# An antibody Fv against ribosomal protein bL28

The surface this antibody covers on large ribosomal subunit protein bL28 centres on a helix rich in charged side chains, with a strand, further helical residues and loops around it. All the structures and changes in binding described here come from prediction, and none from measurement.

Target sequence: MSRVCDITGQGKSFGNKVSHSNRKTKRTYLVNLHNVTLLSDILNRKFKFKVSSRTLRTIDYKGGFDLYLLNTSSRKLTDKAQKIKKLVKNAVAKGVKVSL

Starting antibody: VH: EVQLVESGGGLVQPGGSLRLSCAASGFTFSDYRMNWVRQAPGKGLEWVGEIRSKSFSYTTHYAESVKGRFTISRDDSKNSLYLQMNSLKTEDTAVYYCARGSRIEYDGGRKRVTEAPWGQGTTVTVSS VL: DIVMTQTPLSLSVTPGQPASISCKSSQSLDADDGFTFLNWVLQKPGQSPQRLIYEASKRDSGVPDRFSGSGSGTDFTLKISRVEAEDVGVYYCMQWAEETTFGQGTKLEIK

Predicted structure:
């Protein structure tokens, strides 16, 4: 099971547990993931994702899921999110209006 | 002109309840994340919580100090934000502000970061 | 919660002199796409708070250019190049990368 953000891939870093004193210890950085339903107005679809707090706040700040995808470099997105970005881009190209 | 006006403050006993309202005008209320922030007398600002827009399923988040006691809601048809406060403590005595979250808007291909207005506040006093 | 630590908590400044306020966060405030979840807020005496600086370094509309914000990651600074009487009030840094938190505030007074 993936413990990473479904949209950006930001996630928990897995490391060794401490087994005895004086063995090396890696710190685990926990990312707060929220189960959310994101609406795409362009696609008229809802998507259920596990999303980091920072990504969710970035999406909100950038004007919603469609505009976030259109304005975010594909290399910063998961494969899941890139597929949706492609669908949104294709819908825009077919004349579905987006406030940009 | 963007306006946020809080109301519903007053004097209440510990263990009591109170409901605050914030009336919004001058913008498309349903597009914006909204916040409650409070300020105890002589103290700094403390975030109380937030509610996101319909596009984010009205998701709420709360400061640890108020979880389980306070509930944020909104009615987009009335351009109104609410704070239901239950099990009030003397530590909840403060001026309560509503504040609009900021976002990027696109107008003619230009990006603009919107204002982050605050209301004038409403005073809640929790005292025996 | 991300802890925001401001220094100093109080400043007394002669008019025309510079002022500098430090804000440190317990975690990075950078977004994945390059902007920073750090705002500066001013509360003038008897008034509601108002945003001065967003994205760590960008001035809000109407904010004089003697105000400048800088920093990234966990270390941020607000500078006022020449303090004026109208600048009195309490300055807060705030983060909204996660559940919003404020610094303790820095009270600016005129000598």
């Amino acid at each position: 099971m993936s413990r990473v953000c479904d949209i950006t891939g930001q996630g928990k870093s897995f490391g060794n547990k401490v087994s005895h004193s004086n063995r090396k210890t890696k710190r685990t950085y926990l990312v707060n993931l929220h189960n959310v339903t994101l609406l795409s107005d362009i696609l008229n679809r809802k998507f259920k994702f596990k999303v980091s707090s920072r990504t969710l706040r970035t999406i909100d700040y950038k004007g919603g899921f469609d505009l976030y995808l259109l304005n975010t470099s594909s290399r910063k997105l998961t494969d899941k999110a890139q597929k949706i970005k492609k669908l949104v881009k294709n819908a825009v190209a077919k004349g579905v209006k987006v406030s940009l | 002109e963007v306006q946020l006006v809080e109301s519903g403050g007053g004097l209440v006993q510990p263990g009591g309840s109170l409901r605050l309202s914030c009336a919004a005008s001058g913008f498309t209320f349903s597009d914006y994340r909204m916040n409650w922030v409070r300020q105890a007398p002589g103290k700094g600002l403390e975030w109380v919580g937030e509610i996101r827009s319909k596009s984010f399923s009205y998701t709420t988040h709360y400061a640890e100090s108020v979880k389980g006691r306070f509930t944020i809601s909104r009615d987009d048809s009335k351009n109104s934000l609410y704070l239901q406060m239950n099990s009030l403590k003397t530590e909840d005595t403060a001026v309560y502000y509503c504040a609009r979250g900021s976002r990027i808007e696109y107008d003619g291909g230009r990006k603009r970061v919107t204002e982050a207005p605050w209301g004038q506040g409403t005073t809640v006093t929790v005292s025996s | 919660d991300i802890v925001m630590t401001q220094t100093p908590l109080s400043l007394s400044v002669t008019p025309g002199q510079p002022a500098s306020i430090s804000c440190k966060s317990s975690q990075s405030l950078d977004a994945d796409d390059g902007f920073t979840f750090l705002n500066w807020v001013l509360q003038k005496p008897g008034q509601s708070p108002q945003r001065l600086i967003y994205e760590a370094s960008k001035r809000d509309s109407g904010v004089p250019d003697r105000f400048s914000g800088s920093g990234s990651g966990t270390d941020f600074t607000l500078k006022i190049s020449r303090v004026e009487a109208e600048d009195v009030g309490v300055y807060y840094c705030m983060q909204w990368a996660e559940e919003t938190t404020f610094g303790q505030g820095t009270k600016l007074e005129i000598k």

Residues are numbered sequentially along each chain, not by an antibody scheme. Each round makes one substitution in the working design, the best design so far.

## CDR-H3 and CDR-L1

Is V to S at heavy-chain position 113 tolerated without loss of predicted affinity?

Yes, predicted affinity is about the same, and the working design keeps valine. This CDR-H3 valine rests against target Y61. Serine keeps that contact and adds a hydrogen bond to Y61, while heavy-chain R103 stops packing against target G63. The gain and the loss may offset each other.

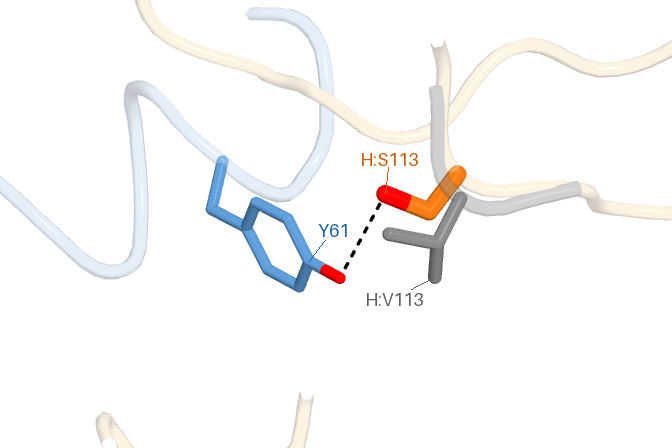
V to S at heavy-chain position 113 beside target Y61, with the old side chain gray, the new one orange and the target blue. Dashes in these pictures mark polar contacts in a single prediction; the description keeps to bonds found in a majority of the models.

Could you say whether D to E at light-chain position 33 is favourable for binding?

Yes, it is predicted to be favourable, and it enters the working design. The CDR-L1 aspartate forms a salt bridge with target K62, whereas glutamate lies against that lysine without the bridge. Its extra methylene may give a better fit at the same charge, though the contacts alone do not explain the gain.

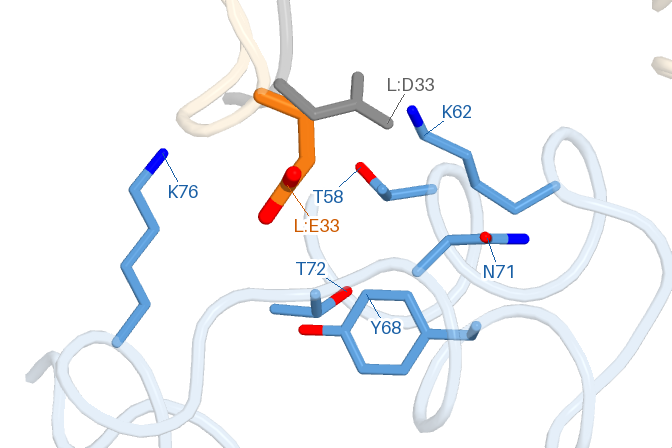
D to E at light-chain position 33, with target residues including T58, K62 and Y68.

Does the antibody bind worse than the working design after G to Y at heavy-chain position 108?

Yes, it is predicted to bind far worse, so glycine stays. This CDR-H3 glycine has no stable contact with the target, and the tyrosine variant cannot be placed reliably. The loop may need glycine's backbone freedom, or it may lack room for a ring.

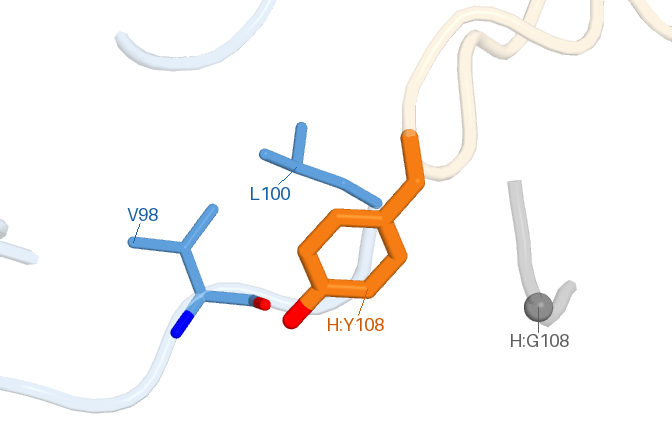
G to Y at heavy-chain position 108, overlaid on the earlier pose with target V98 and L100.

## Across the heavy-chain loops

Can S to D at heavy-chain position 55 be made without costing affinity?

No, predicted affinity falls sharply, and serine is kept. The backbone of this CDR-H2 serine hydrogen-bonds to the backbone of target L39, while aspartate makes no lasting contact. The antibody shifts, heavy-chain F56 leaves target L38 and L56, and heavy-chain S57 loses its hydrogen bond to the backbone of target T37. A charge may be hard to accommodate beside this partly hydrophobic strand.

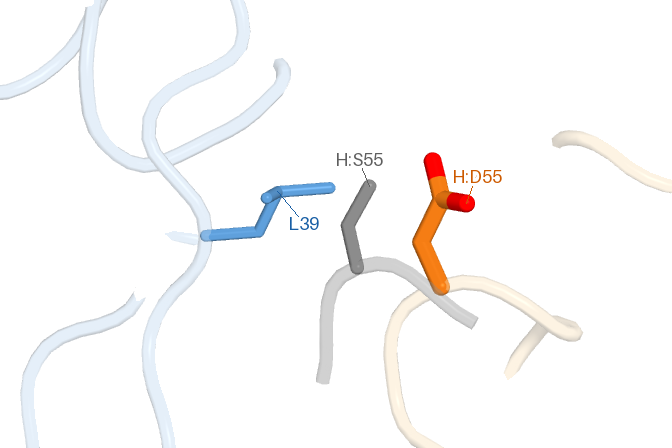
S to D at heavy-chain position 55, with target L39.

Is R to L at heavy-chain position 33 a favourable change?

No, it is computed to be strongly unfavourable and is dropped. The CDR-H1 arginine forms a salt bridge with target D60, despite sitting near the positive charge of target R57. Leucine only grazes both. Light-chain D32 gains a contact with target K76, but heavy-chain S55 loses its backbone bond to target L39. The salt bridge seems to be worth more than any relief from repulsion.

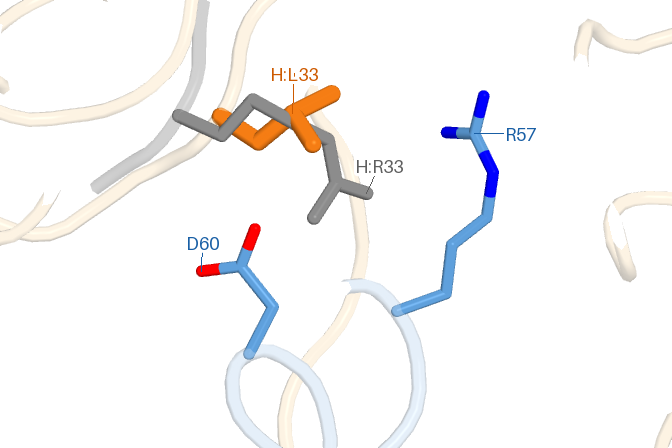
R to L at heavy-chain position 33, with target R57 and D60.

Does I to L at heavy-chain position 104 make a worse binder than the working design?

Yes, modelled binding is much weaker, so isoleucine remains. This CDR-H3 residue packs against target Y61 and shares a backbone hydrogen bond with it. Leucine keeps the bond but leans on target K62 instead, and the antibody moves. Since the two side chains are isomers, shape is the likely cause, perhaps isoleucine's branch next to the backbone.

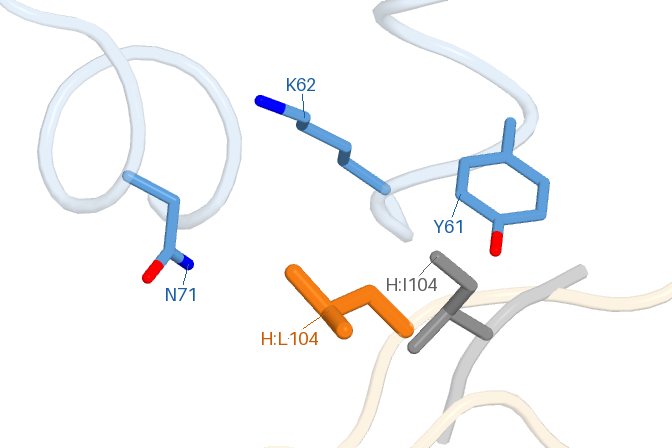
I to L at heavy-chain position 104, with target Y61, K62 and N71.

## The light chain near target R54

Does affinity hold after Q to I at light-chain position 27?

Yes, predicted affinity is essentially unchanged, and the working design stays as it is. The CDR-L1 glutamine only brushes target R54. Isoleucine also skims target S13, F14, G15 and Y29, but these glancing contacts seem too light to matter.

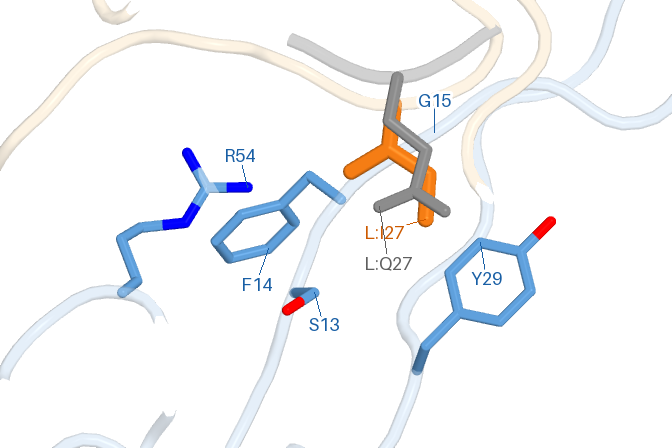
Q to I at light-chain position 27, with target S13, F14, G15, Y29 and R54.

Would you call A to Y at light-chain position 97 favourable for binding?

No, the prediction is highly unfavourable, and alanine is retained. This CDR-L3 alanine sits against target R54, and with tyrosine no dependable bound arrangement emerges. A space that suits a methyl group is probably too tight for an aromatic ring.

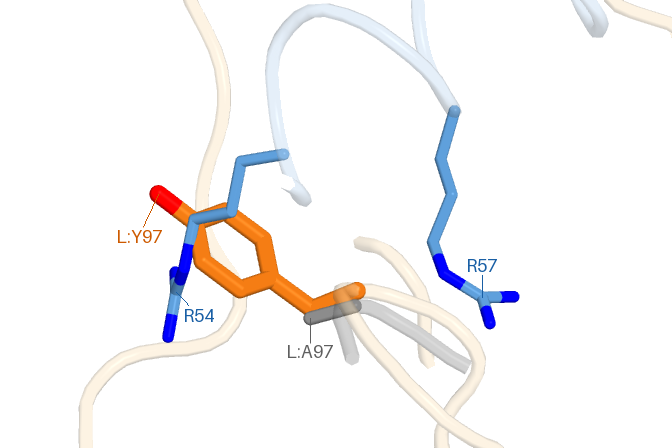
A to Y at light-chain position 97, overlaid on the earlier pose with target R54 and R57.

## CDR-H3 around target Y61

Is binding worse than in the working design after R to G at heavy-chain position 103?

Yes, it is expected to be far worse, so arginine stays. Arginine lies against target Y61 and G63 and hydrogen-bonds to the G63 backbone. The glycine variant cannot be positioned with confidence. Removing the side chain takes away that grip on the end of the helix and may also loosen the loop.

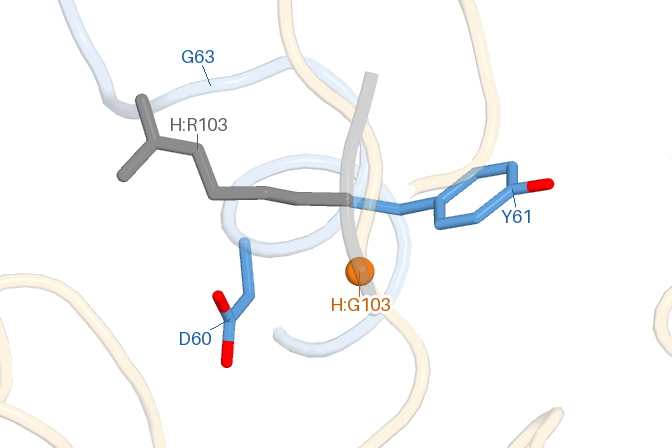
R to G at heavy-chain position 103, overlaid on the earlier pose with target D60, Y61 and G63.

Is I to D at heavy-chain position 104 tolerated without loss of affinity?

No, the predicted loss is large, and isoleucine is kept again. Where isoleucine offers target Y61 a hydrophobic surface alongside the backbone bond, aspartate yields no trustworthy model of the complex. A carboxylate is probably a poor partner for the ring, and the leucine result suggests that hydrophobicity alone is not enough either.

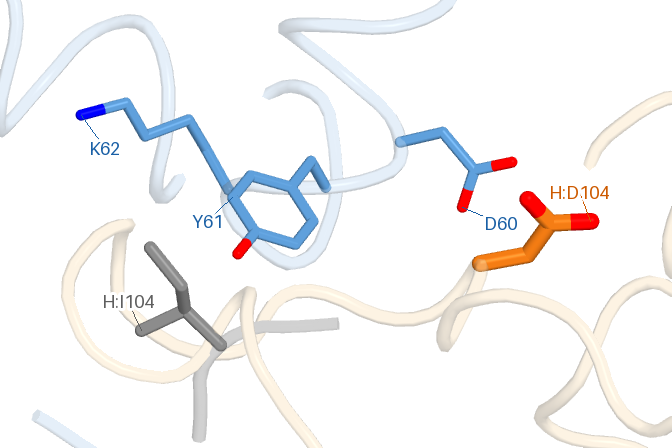
I to D at heavy-chain position 104, overlaid on the earlier pose with target D60, Y61 and K62.

## CDR-L1 along the helix

Does F to D at light-chain position 37 favour binding?

No, it is predicted to be very harmful and is set aside. Phenylalanine rests against target R57, and the aspartate variant has no reliable placement. An acid might look like a natural partner for arginine, but this site appears to need nonpolar bulk more than an opposite charge.

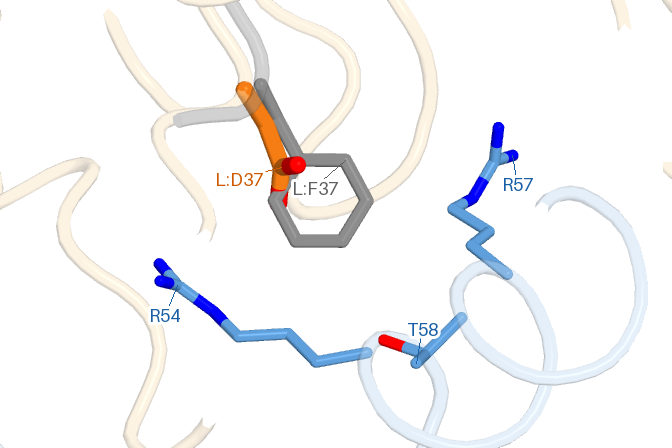
F to D at light-chain position 37, overlaid on the earlier pose with target R54, R57 and T58.

Does F to M at light-chain position 37 leave a weaker binder than the working design?

No, computed binding is about the same, and phenylalanine stays. Methionine trades the contact with target R57 for packing against target R54 and T58. Taken with the aspartate result, this suggests that a sizeable nonpolar side chain serves here, with or without a ring.

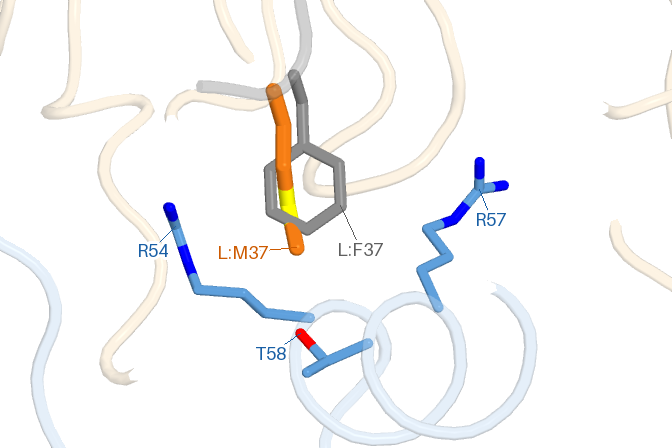
F to M at light-chain position 37, with target R54, R57 and T58.

## The heavy chain at the target's C terminus and helix

Is D to K at heavy-chain position 31 tolerated with affinity intact?

Yes, predicted affinity even improves, and lysine joins the working design. The CDR-H1 aspartate has no persistent contact, whereas lysine hydrogen-bonds to the backbone of target L100 at the C terminus. Lysine is longer and can donate hydrogen bonds, which plausibly lets it engage a site that aspartate cannot.

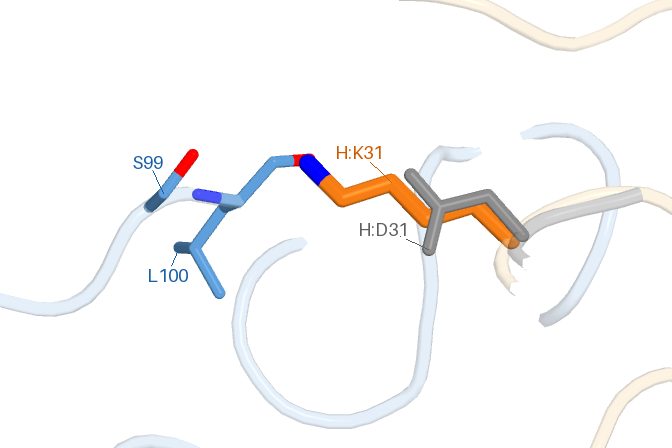
D to K at heavy-chain position 31, with target S99 and L100.

Could you say whether R to D at heavy-chain position 103 helps binding?

No, it is modelled as strongly unfavourable, so arginine remains. Aspartate keeps none of arginine's hold on target Y61 and G63. Light-chain D32 also loses contact with target Q10, and light-chain F35 with target K62. Since glycine fares badly too, the missing arginine side chain is a likelier explanation than the negative charge alone.

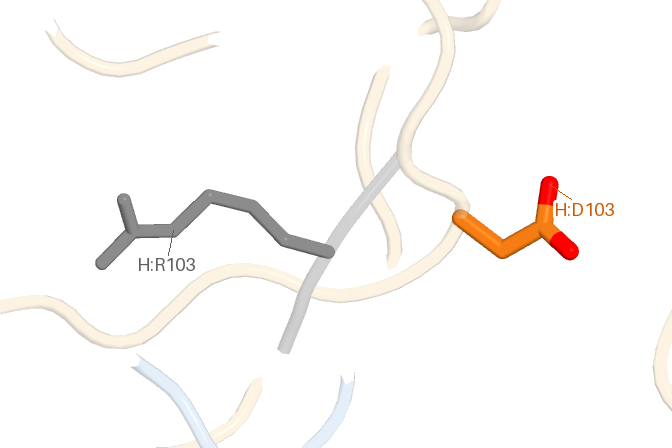
R to D at heavy-chain position 103, with the earlier antibody overlaid on the new pose and no target residue near enough to draw.

Is the antibody a worse binder than the working design after R to Y at heavy-chain position 52?

No, it is predicted to bind better, and tyrosine is carried forward. In the working design, this CDR-H2 arginine touches target L56 but puts a positive charge near target R57. Tyrosine keeps the L56 contact and also packs against target D60. Less repulsion and the added packing probably outweigh the contacts lost between heavy-chain I104 and target K62, and between light-chain D32 and target Q10.

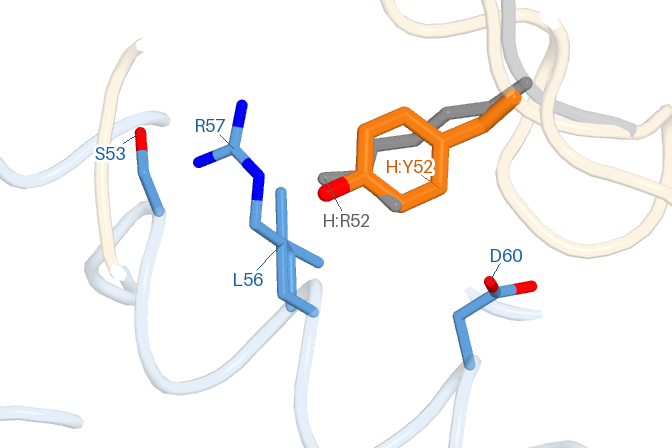
R to Y at heavy-chain position 52, with target S53, L56, R57 and D60.

## The whole interface

Which design comes out best?

It combines D to E at light-chain position 33, D to K at heavy-chain position 31 and R to Y at heavy-chain position 52. It is predicted to bind far better than the starting antibody, and its interface is modelled with confidence.

Its sequence: VH: EVQLVESGGGLVQPGGSLRLSCAASGFTFSKYRMNWVRQAPGKGLEWVGEIYSKSFSYTTHYAESVKGRFTISRDDSKNSLYLQMNSLKTEDTAVYYCARGSRIEYDGGRKRVTEAPWGQGTTVTVSS VL: DIVMTQTPLSLSVTPGQPASISCKSSQSLDADEGFTFLNWVLQKPGQSPQRLIYEASKRDSGVPDRFSGSGSGTDFTLKISRVEAEDVGVYYCMQWAEETTFGQGTKLEIK

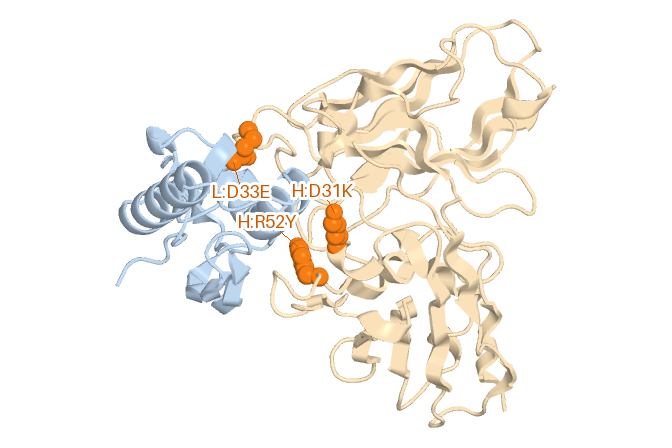
The final complex, with the target pale blue, the antibody pale orange and the substituted side chains as orange spheres.

What does this target want from a binder?

The predictions favour a close fit around target Y61, supplied by heavy-chain R103 and I104 together with light-chain F35, E55 and W96. Heavy-chain position 103 appears to need arginine's reach and hydrogen bonding, and position 104 isoleucine's shape. Salt bridges join heavy-chain R33 to target D60 and heavy-chain E50 to target R57, while uncharged heavy-chain S55, F56 and S57 hold the strand.

Around this core, the predictions prefer tyrosine to arginine at heavy-chain 52, lysine at heavy-chain 31, glutamate at light-chain 33 and nonpolar bulk at light-chain 37. Heavy-chain 113 and light-chain 27 show some latitude. They argue against large rings at heavy-chain 108 and light-chain 97, against giving up the salt bridge at heavy-chain 33, and against aspartate at heavy-chain 55, 103 or 104 or light-chain 37, however inviting the target's positive charges may look.